# Designing a nanobody against Glaesserella parasuis single-stranded DNA-binding protein

The target was the single-stranded DNA-binding protein of Glaesserella parasuis: MSSLNEVRIIGYVGQDPELRSTPNGDLVCNFSVATSEEWTDKISGEKMKHTEWHRVVLFRGLAEVAKNFLRKGSQVFVSGKLKTNKWTDANGIERAIVQIQGDNLILLGGNQSREPVSIQPQNASDVPDSDIPF

The starting nanobody, numbered sequentially along its chain, was: QVQLVESGGGLVQAGGSLRLSCAASGFTNTYIVVYWYRQAPGKEREWVAAIDMNVGLPRYADSVKGRFTISRDNAKNTVYLQMNSLKPEDTAVYYCNVVNTGLTPKDREYWGQGTQVTVSA

Computed backbone of the complex, before any changes:
Amino acid sequence: MSSLNEVRIIGYVGQDPELRSTPNGDLVCNFSVATSEEWTDKISGEKMKHTEWHRVVLFRGLAEVAKNFLRKGSQVFVSGKLKTNKWTDANGIERAIVQIQGDNLILLGGNQSREPVSIQPQNASDVPDSDIPF
Amino acid sequence: QVQLVESGGGLVQAGGSLRLSCAASGFTNTYIVVYWYRQAPGKEREWVAAIDMNVGLPRYADSVKGRFTISRDNAKNTVYLQMNSLKPEDTAVYYCNVVNTGLTPKDREYWGQGTQVTVSA
Repeated sequence: MSSLNEVRIIGYVGQDPELRSTPNGDLVCNFSVATSEEWTDKISGEKMKHTEWHRVVLFRGLAEVAKNFLRKGSQVFVSGKLKTNKWTDANGIERAIVQIQGDNLILLGGNQSREPVSIQPQNASDVPDSDIPF
Repeated sequence: QVQLVESGGGLVQAGGSLRLSCAASGFTNTYIVVYWYRQAPGKEREWVAAIDMNVGLPRYADSVKGRFTISRDNAKNTVYLQMNSLKPEDTAVYYCNVVNTGLTPKDREYWGQGTQVTVSA
């Protein structure tokens, strides 16, 4: 029996990555990546833009690279797998969020001179980033 | 098989210069980041400089900014650390460390054997 779980994105980092440690002492780094599409609405003629935010988690050596090299506005390629992170919060409520667990990280050279993100990153849930254990 | 070979260490007087090399072989792609770390006796290992081999973006620890320059030669798969204005505090074993960012998690990080740098007053 076989399956495929694969995600590939190229986009822009939304906030400087945060480096943390797991309970086992492994380094982990979280950040968000924006991907965008643009079109012209055929009825109104207005230029439209949609930005999709992706939560990325990296471990160990990749986490250190991300912390050291990525800043808000950096352009990156990330590939990996979708991973549901589940935990019980301080109020006893079970929470779940989908993250891209990155296996590859390629620096593409974009930097802070790119158009800044004008809206707050929208994670795929109502859970604040600070409540996500990793 | 991945191999990292450091060279260029030695004894030098304060104010002098050395150029370290890290020659890498056996990598199947060029999506790697090369770090130089150092470890002085009785201290923890610390990173000093890093460069990404794809774009060539350098990074430096504050303690060496303006004195050390990291560079790459992709044709030779080699990274250089030019160390100028050396101080006795720079005395340490310098290690080359490679993080492969473009492969699956297996065999992602590699370390060299280290090269001694000694800076006399």

All structures and effects on binding here are computed predictions, plausible but never measured.

## CDR2 and the nearby CDR3 loop

The first variant combined Asn54Tyr and Arg59Glu in the binder's CDR2. Asn54 had hydrogen-bonded to the backbone of target Leu107, while Arg59 had bonded to the backbones of target Asn68 and Phe69 and lain against the Phe69 ring, near target Arg71. Applied to this binder, the pair yielded far looser predicted binding, with no reliable placement on the target. Glutamate might seem a better neighbor for Arg71, but any benefit was probably outweighed by losing arginine's bonds or by adding a bulky tyrosine.

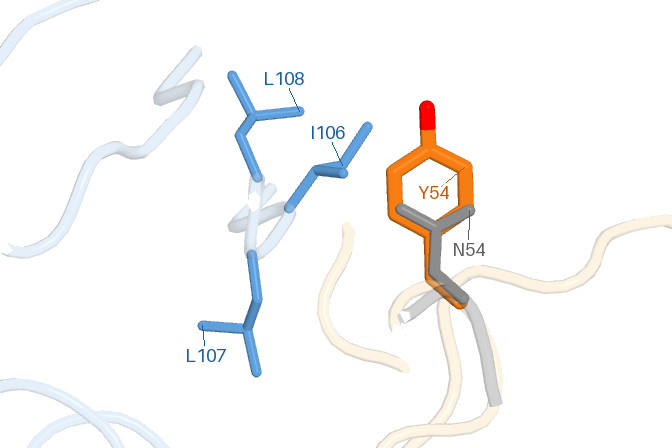
Asn54Tyr overlaid on the earlier pose, with the old side chain gray, the new one orange, and target Ile106, Leu107 and Leu108 blue. These views use one predicted model apiece and draw its polar contacts as dashes; the description keeps to bonds found in a majority of the models.

Asn100Gly removed a CDR3 side chain that only grazed target Leu62. The variant's affinity was estimated to be lower than that of the working design, still the starting sequence. Its position on the target was uncertain, so contacts offered no explanation, though glycine may have made the loop too flexible.

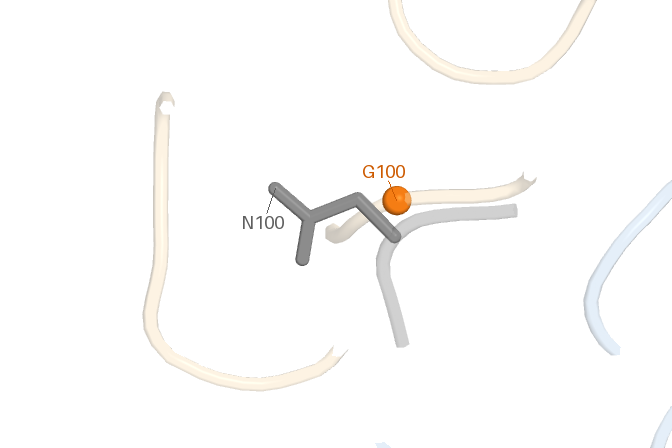
Asn100Gly, with no target residue near enough to draw.

Ala50Leu and Asp52Val changed CDR2 residues that rested against target Phe69 and Leu107, respectively. The predicted consequence for complex formation was a large loss, and no convincing complex emerged. Both partners are hydrophobic, but leucine may have needed too much room, or valine may have disturbed the loop.

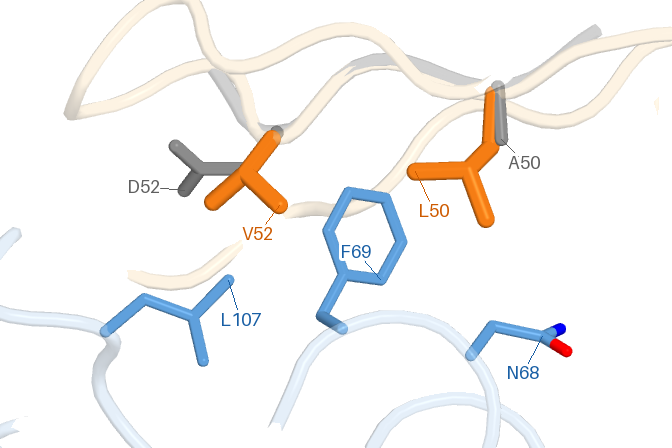
Ala50Leu and Asp52Val overlaid on the earlier pose, beside target Asn68, Phe69 and Leu107.

## Along the target's strand

Next came Tyr31Phe in CDR1 and Gly102Val in CDR3. Tyr31 had leaned on target Ile106, and Gly102 had just brushed target Asn104. After these mutations, the binder was predicted to bind more tightly, and it became the working design. Phe31 kept the Ile106 contact, while Val102 settled against both Asn104 and Ile106. Covering more of the strand plausibly helped, although neither mutation was tested alone.

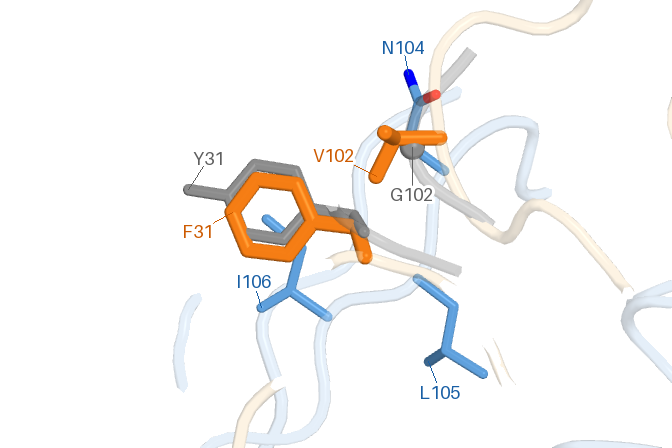
Tyr31Phe and Gly102Val with target Asn104, Leu105 and Ile106.

Asn54Leu and Asn100Phe replaced the binder asparagines that bonded to the backbone of target Leu107 and skimmed target Leu62, respectively. Together they yielded a far looser binder in the prediction, without a dependable pose. Leucine's side chain cannot make that hydrogen bond, and phenylalanine may have crowded CDR3, so either could have contributed.

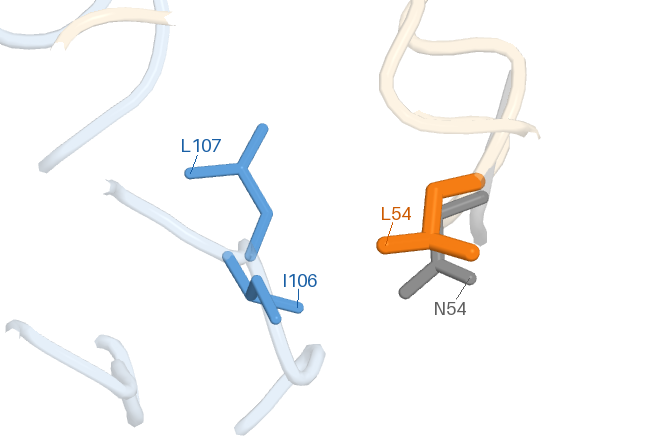
Asn54Leu overlaid on the earlier pose, next to target Ile106 and Leu107.

Val55Thr put a hydroxyl on a CDR2 side chain that sat against target Leu108. Its affinity was estimated to be close to that of the working design, which kept valine. Thr55 made only a glancing contact with target Leu107, and binder Asn54 lost its bond to that residue. Elsewhere, binder Tyr35 and Tyr37 gained hydrogen bonds to target Glu64, the former through its backbone, which may have balanced the losses.

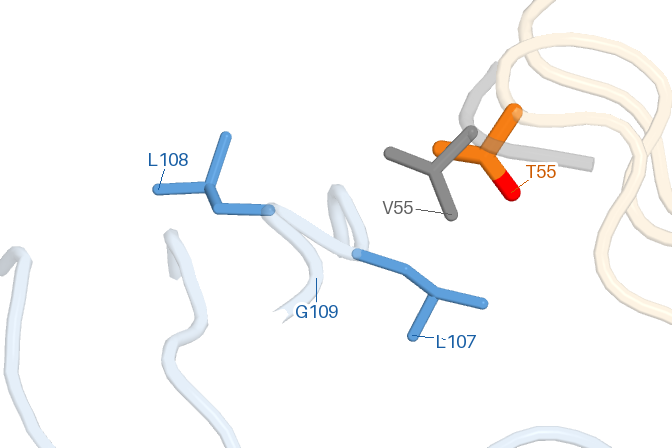
Val55Thr with target Leu107, Leu108 and Gly109.

## Around Phe69 on the target's helix

Arg59Pro removed the binder arginine that covered target Phe69 and bonded to the backbone there and at Asn68. The computed effect on complex formation was a large loss, leaving no trustworthy pose. This suggested that the arginine's contacts mattered, although proline could also have distorted the binder's own backbone.

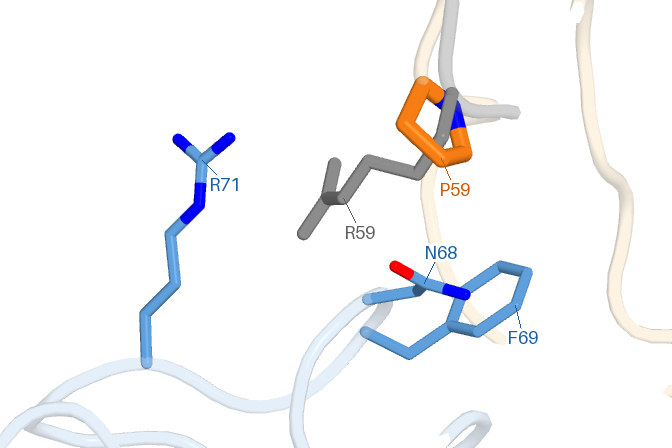
Arg59Pro overlaid on the earlier pose, facing target Asn68, Phe69 and Arg71.

Val33Met and Leu57Trp enlarged two binder residues touching target Phe69, with Val33 also meeting target Val65. After the change, the binder was expected to bind far more loosely, and it could not be placed with confidence. The space around Phe69 may have been too snug for one or both replacements.

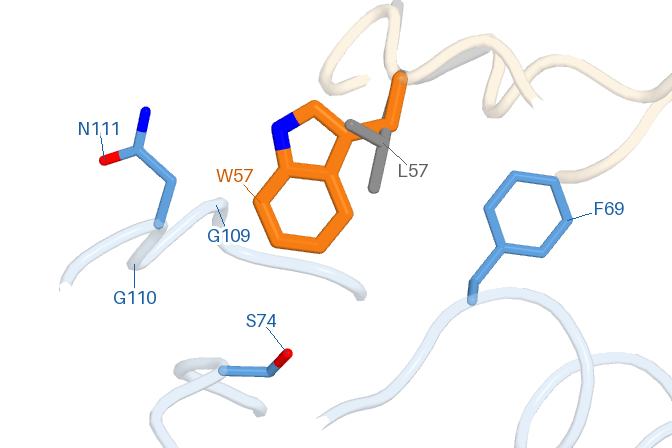
Leu57Trp overlaid on the earlier pose, among target Phe69, Ser74, Gly109, Gly110 and Asn111.

## CDR3 between helix and strand

Leu103Gly stripped the side chain from a binder residue that hydrogen-bonded to target Asn104 through its own backbone. The mutation yielded a tighter predicted binder and was carried forward. Gly103 kept the same bond, so the contacts did not explain the gain. Perhaps glycine let the loop adopt its bound shape with less strain.

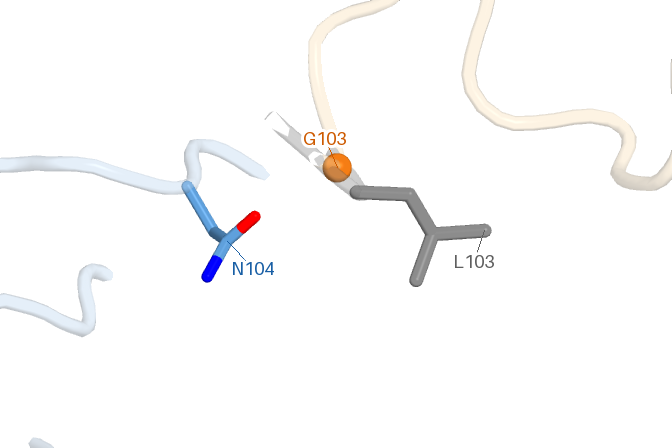
Leu103Gly beside target Asn104.

Val99Tyr came with Thr104Pro. Binder Val99 had touched Gly61 and Val65 on the target's helix, whereas binder Thr104 had no lasting contact. The variant's affinity was estimated to be higher than that of the working design, and both mutations were kept.

Tyr99 retained valine's partners and reached target Leu62, both packing against it and bonding to its backbone. Binder Val55 picked up target Gly109, while binder Arg108 stopped resting on Leu62. Since target Gly61 has no side chain, it probably left room for the ring. Pro104 made no persistent contact but may have stiffened the loop, so the credit could not be divided.

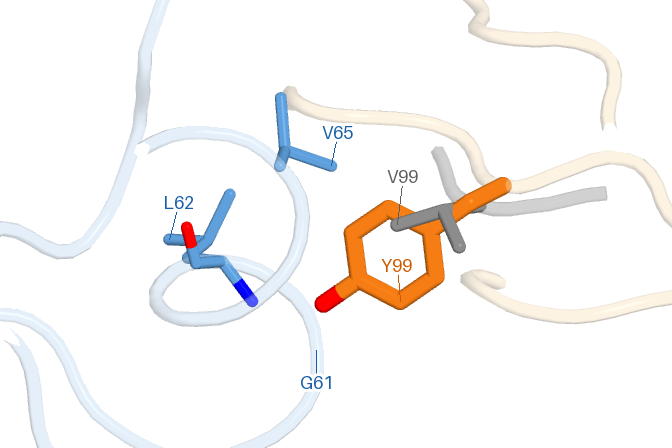
Val99Tyr with target Gly61, Leu62 and Val65.

## The hydrophobic face of the helix

Val33Glu and Arg59Gly altered the binder valine touching target Val65 and Phe69 and the arginine that lay against and bonded to target Asn68 and Phe69. The modelled consequence was a large loss of binding, with no credible complex. Glutamate would have put a charge against a greasy surface and glycine would have erased arginine's contacts, both plausible costs.

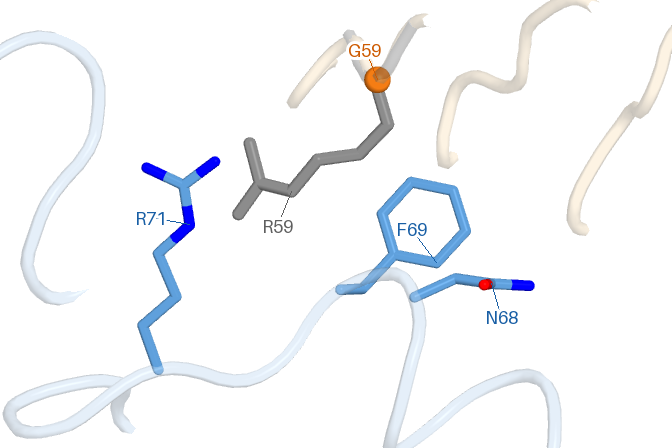
Arg59Gly overlaid on the earlier pose, near target Asn68, Phe69 and Arg71.

Val33Ile added a single carbon at that same contact with target Val65 and Phe69, while Gly103Ile changed the binder glycine whose backbone bonded to target Asn104. After these mutations, the binder was predicted to bind more loosely than the working design. Those contacts all survived, and Ile103 even added one with target Asp103. Crowding at 33 or loop strain at 103 could have been responsible, the latter fitting the earlier preference for glycine over leucine.

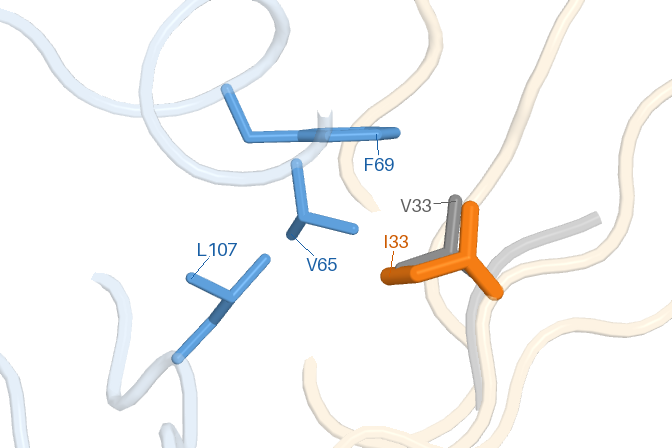
Val33Ile with target Val65, Phe69 and Leu107.

Ala50Glu and Tyr99Trp replaced the binder alanine beside target Phe69 and the tyrosine spanning target Gly61, Leu62 and Val65. Applied to the working design, they yielded far weaker predicted binding and no well-defined pose. A charge beside Phe69 was probably unwelcome, and tryptophan, larger and lacking tyrosine's hydroxyl, may have fitted the helix poorly.

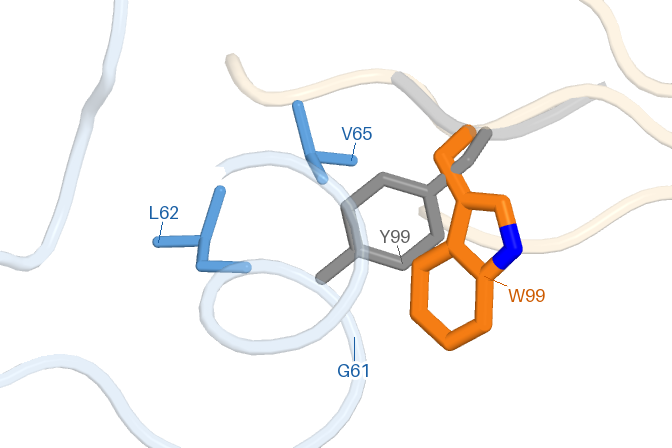
Tyr99Trp overlaid on the earlier pose, with target Gly61, Leu62 and Val65.

## Both ends of the strand

Asp52Glu and Leu57Glu changed binder residues lying against target Leu107 and Phe69, respectively. The variant's estimated affinity was close to that of the working design, which stayed in place. Glu52 reached both target residues, while Glu57 hardly met Phe69. Binder Arg108 gained a hydrogen bond to target Asn104, but binder Tyr35, Asn54 and Arg59 lost theirs to target Asn68, Leu107 and Phe69, respectively. The longer side chain at 52 may have partly filled in for the missing leucine.

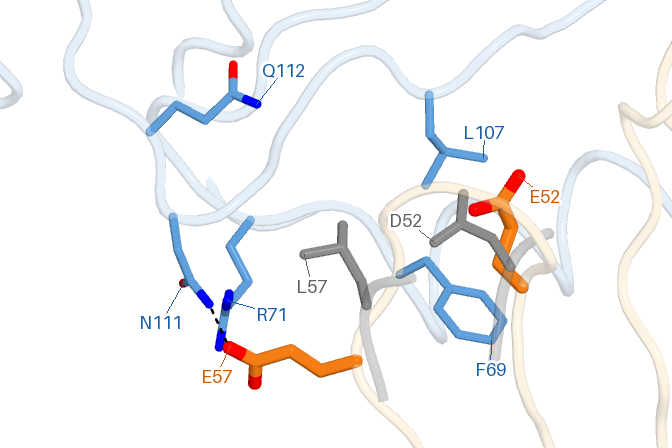
Asp52Glu and Leu57Glu with target Phe69, Arg71, Leu107, Asn111 and Gln112.

Val102Tyr and Arg108Phe brought aromatic rings into CDR3, where Val102 had covered target Asn104 and Ile106 and Arg108 had bonded to the backbone of target Asp103. The predicted result for complex formation was a large loss, with the binder's placement unresolved. Phenylalanine cannot supply arginine's hydrogen bond, and tyrosine may have been too large to sit against the strand.

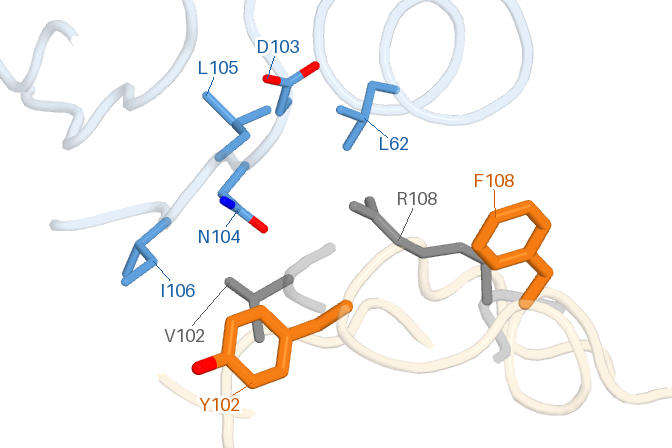
Val102Tyr and Arg108Phe overlaid on the earlier pose, with target Leu62, Asp103, Asn104, Leu105 and Ile106.

## The whole interface

The best design carried Tyr31Phe, Val99Tyr, Gly102Val, Leu103Gly and Thr104Pro. It had a confidently modelled interface and was predicted to bind far better than the starting nanobody.

Its sequence was: QVQLVESGGGLVQAGGSLRLSCAASGFTNTFIVVYWYRQAPGKEREWVAAIDMNVGLPRYADSVKGRFTISRDNAKNTVYLQMNSLKPEDTAVYYCNVYNTVGPPKDREYWGQGTQVTVSA

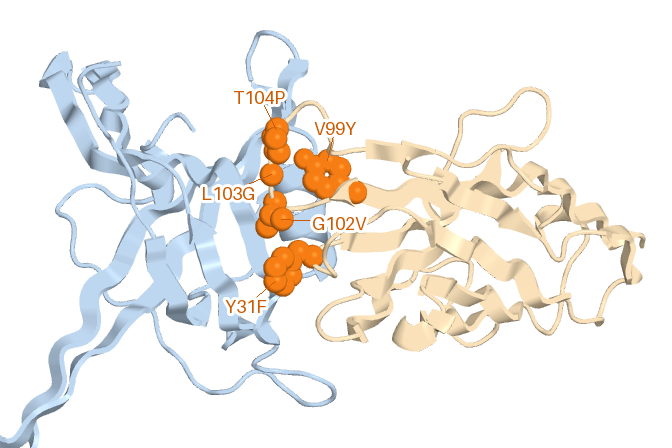
The final complex, with the target pale blue, the binder pale orange and side chains that differ from the start as orange spheres.

The predictions favored a binder that covered the hydrophobic side chains of the target's helix and strand while hydrogen-bonding to their backbone. On the helix, that meant binder Tyr99 over target Gly61, Leu62 and Val65, compact Val33 and Ala50 beside target Phe69, and Arg59 reaching the backbone of target Asn68 and Phe69.

Along the strand, they favored hydrophobic Phe31 and Val102 against target Ile106, glycine at binder position 103, and Arg108 as a donor to the backbone of target Asp103. Binder Thr101, never mutated, bridged helix and strand, touching target Leu62 and Val65 and pairing backbones with target Leu105.

There was some latitude in CDR2, where threonine at 55, or glutamates at 52 and 57 together, left predicted binding about the same. The predictions disfavored every variant that replaced binder Arg59 or Asn100, or added bulk or charge at binder positions 33 and 50. Large aromatics at 54, 57, 102 and 108, and tryptophan at 99, also appeared only in variants predicted to be weaker. Most of those mutations came in pairs, so the case against any one of them remained tentative.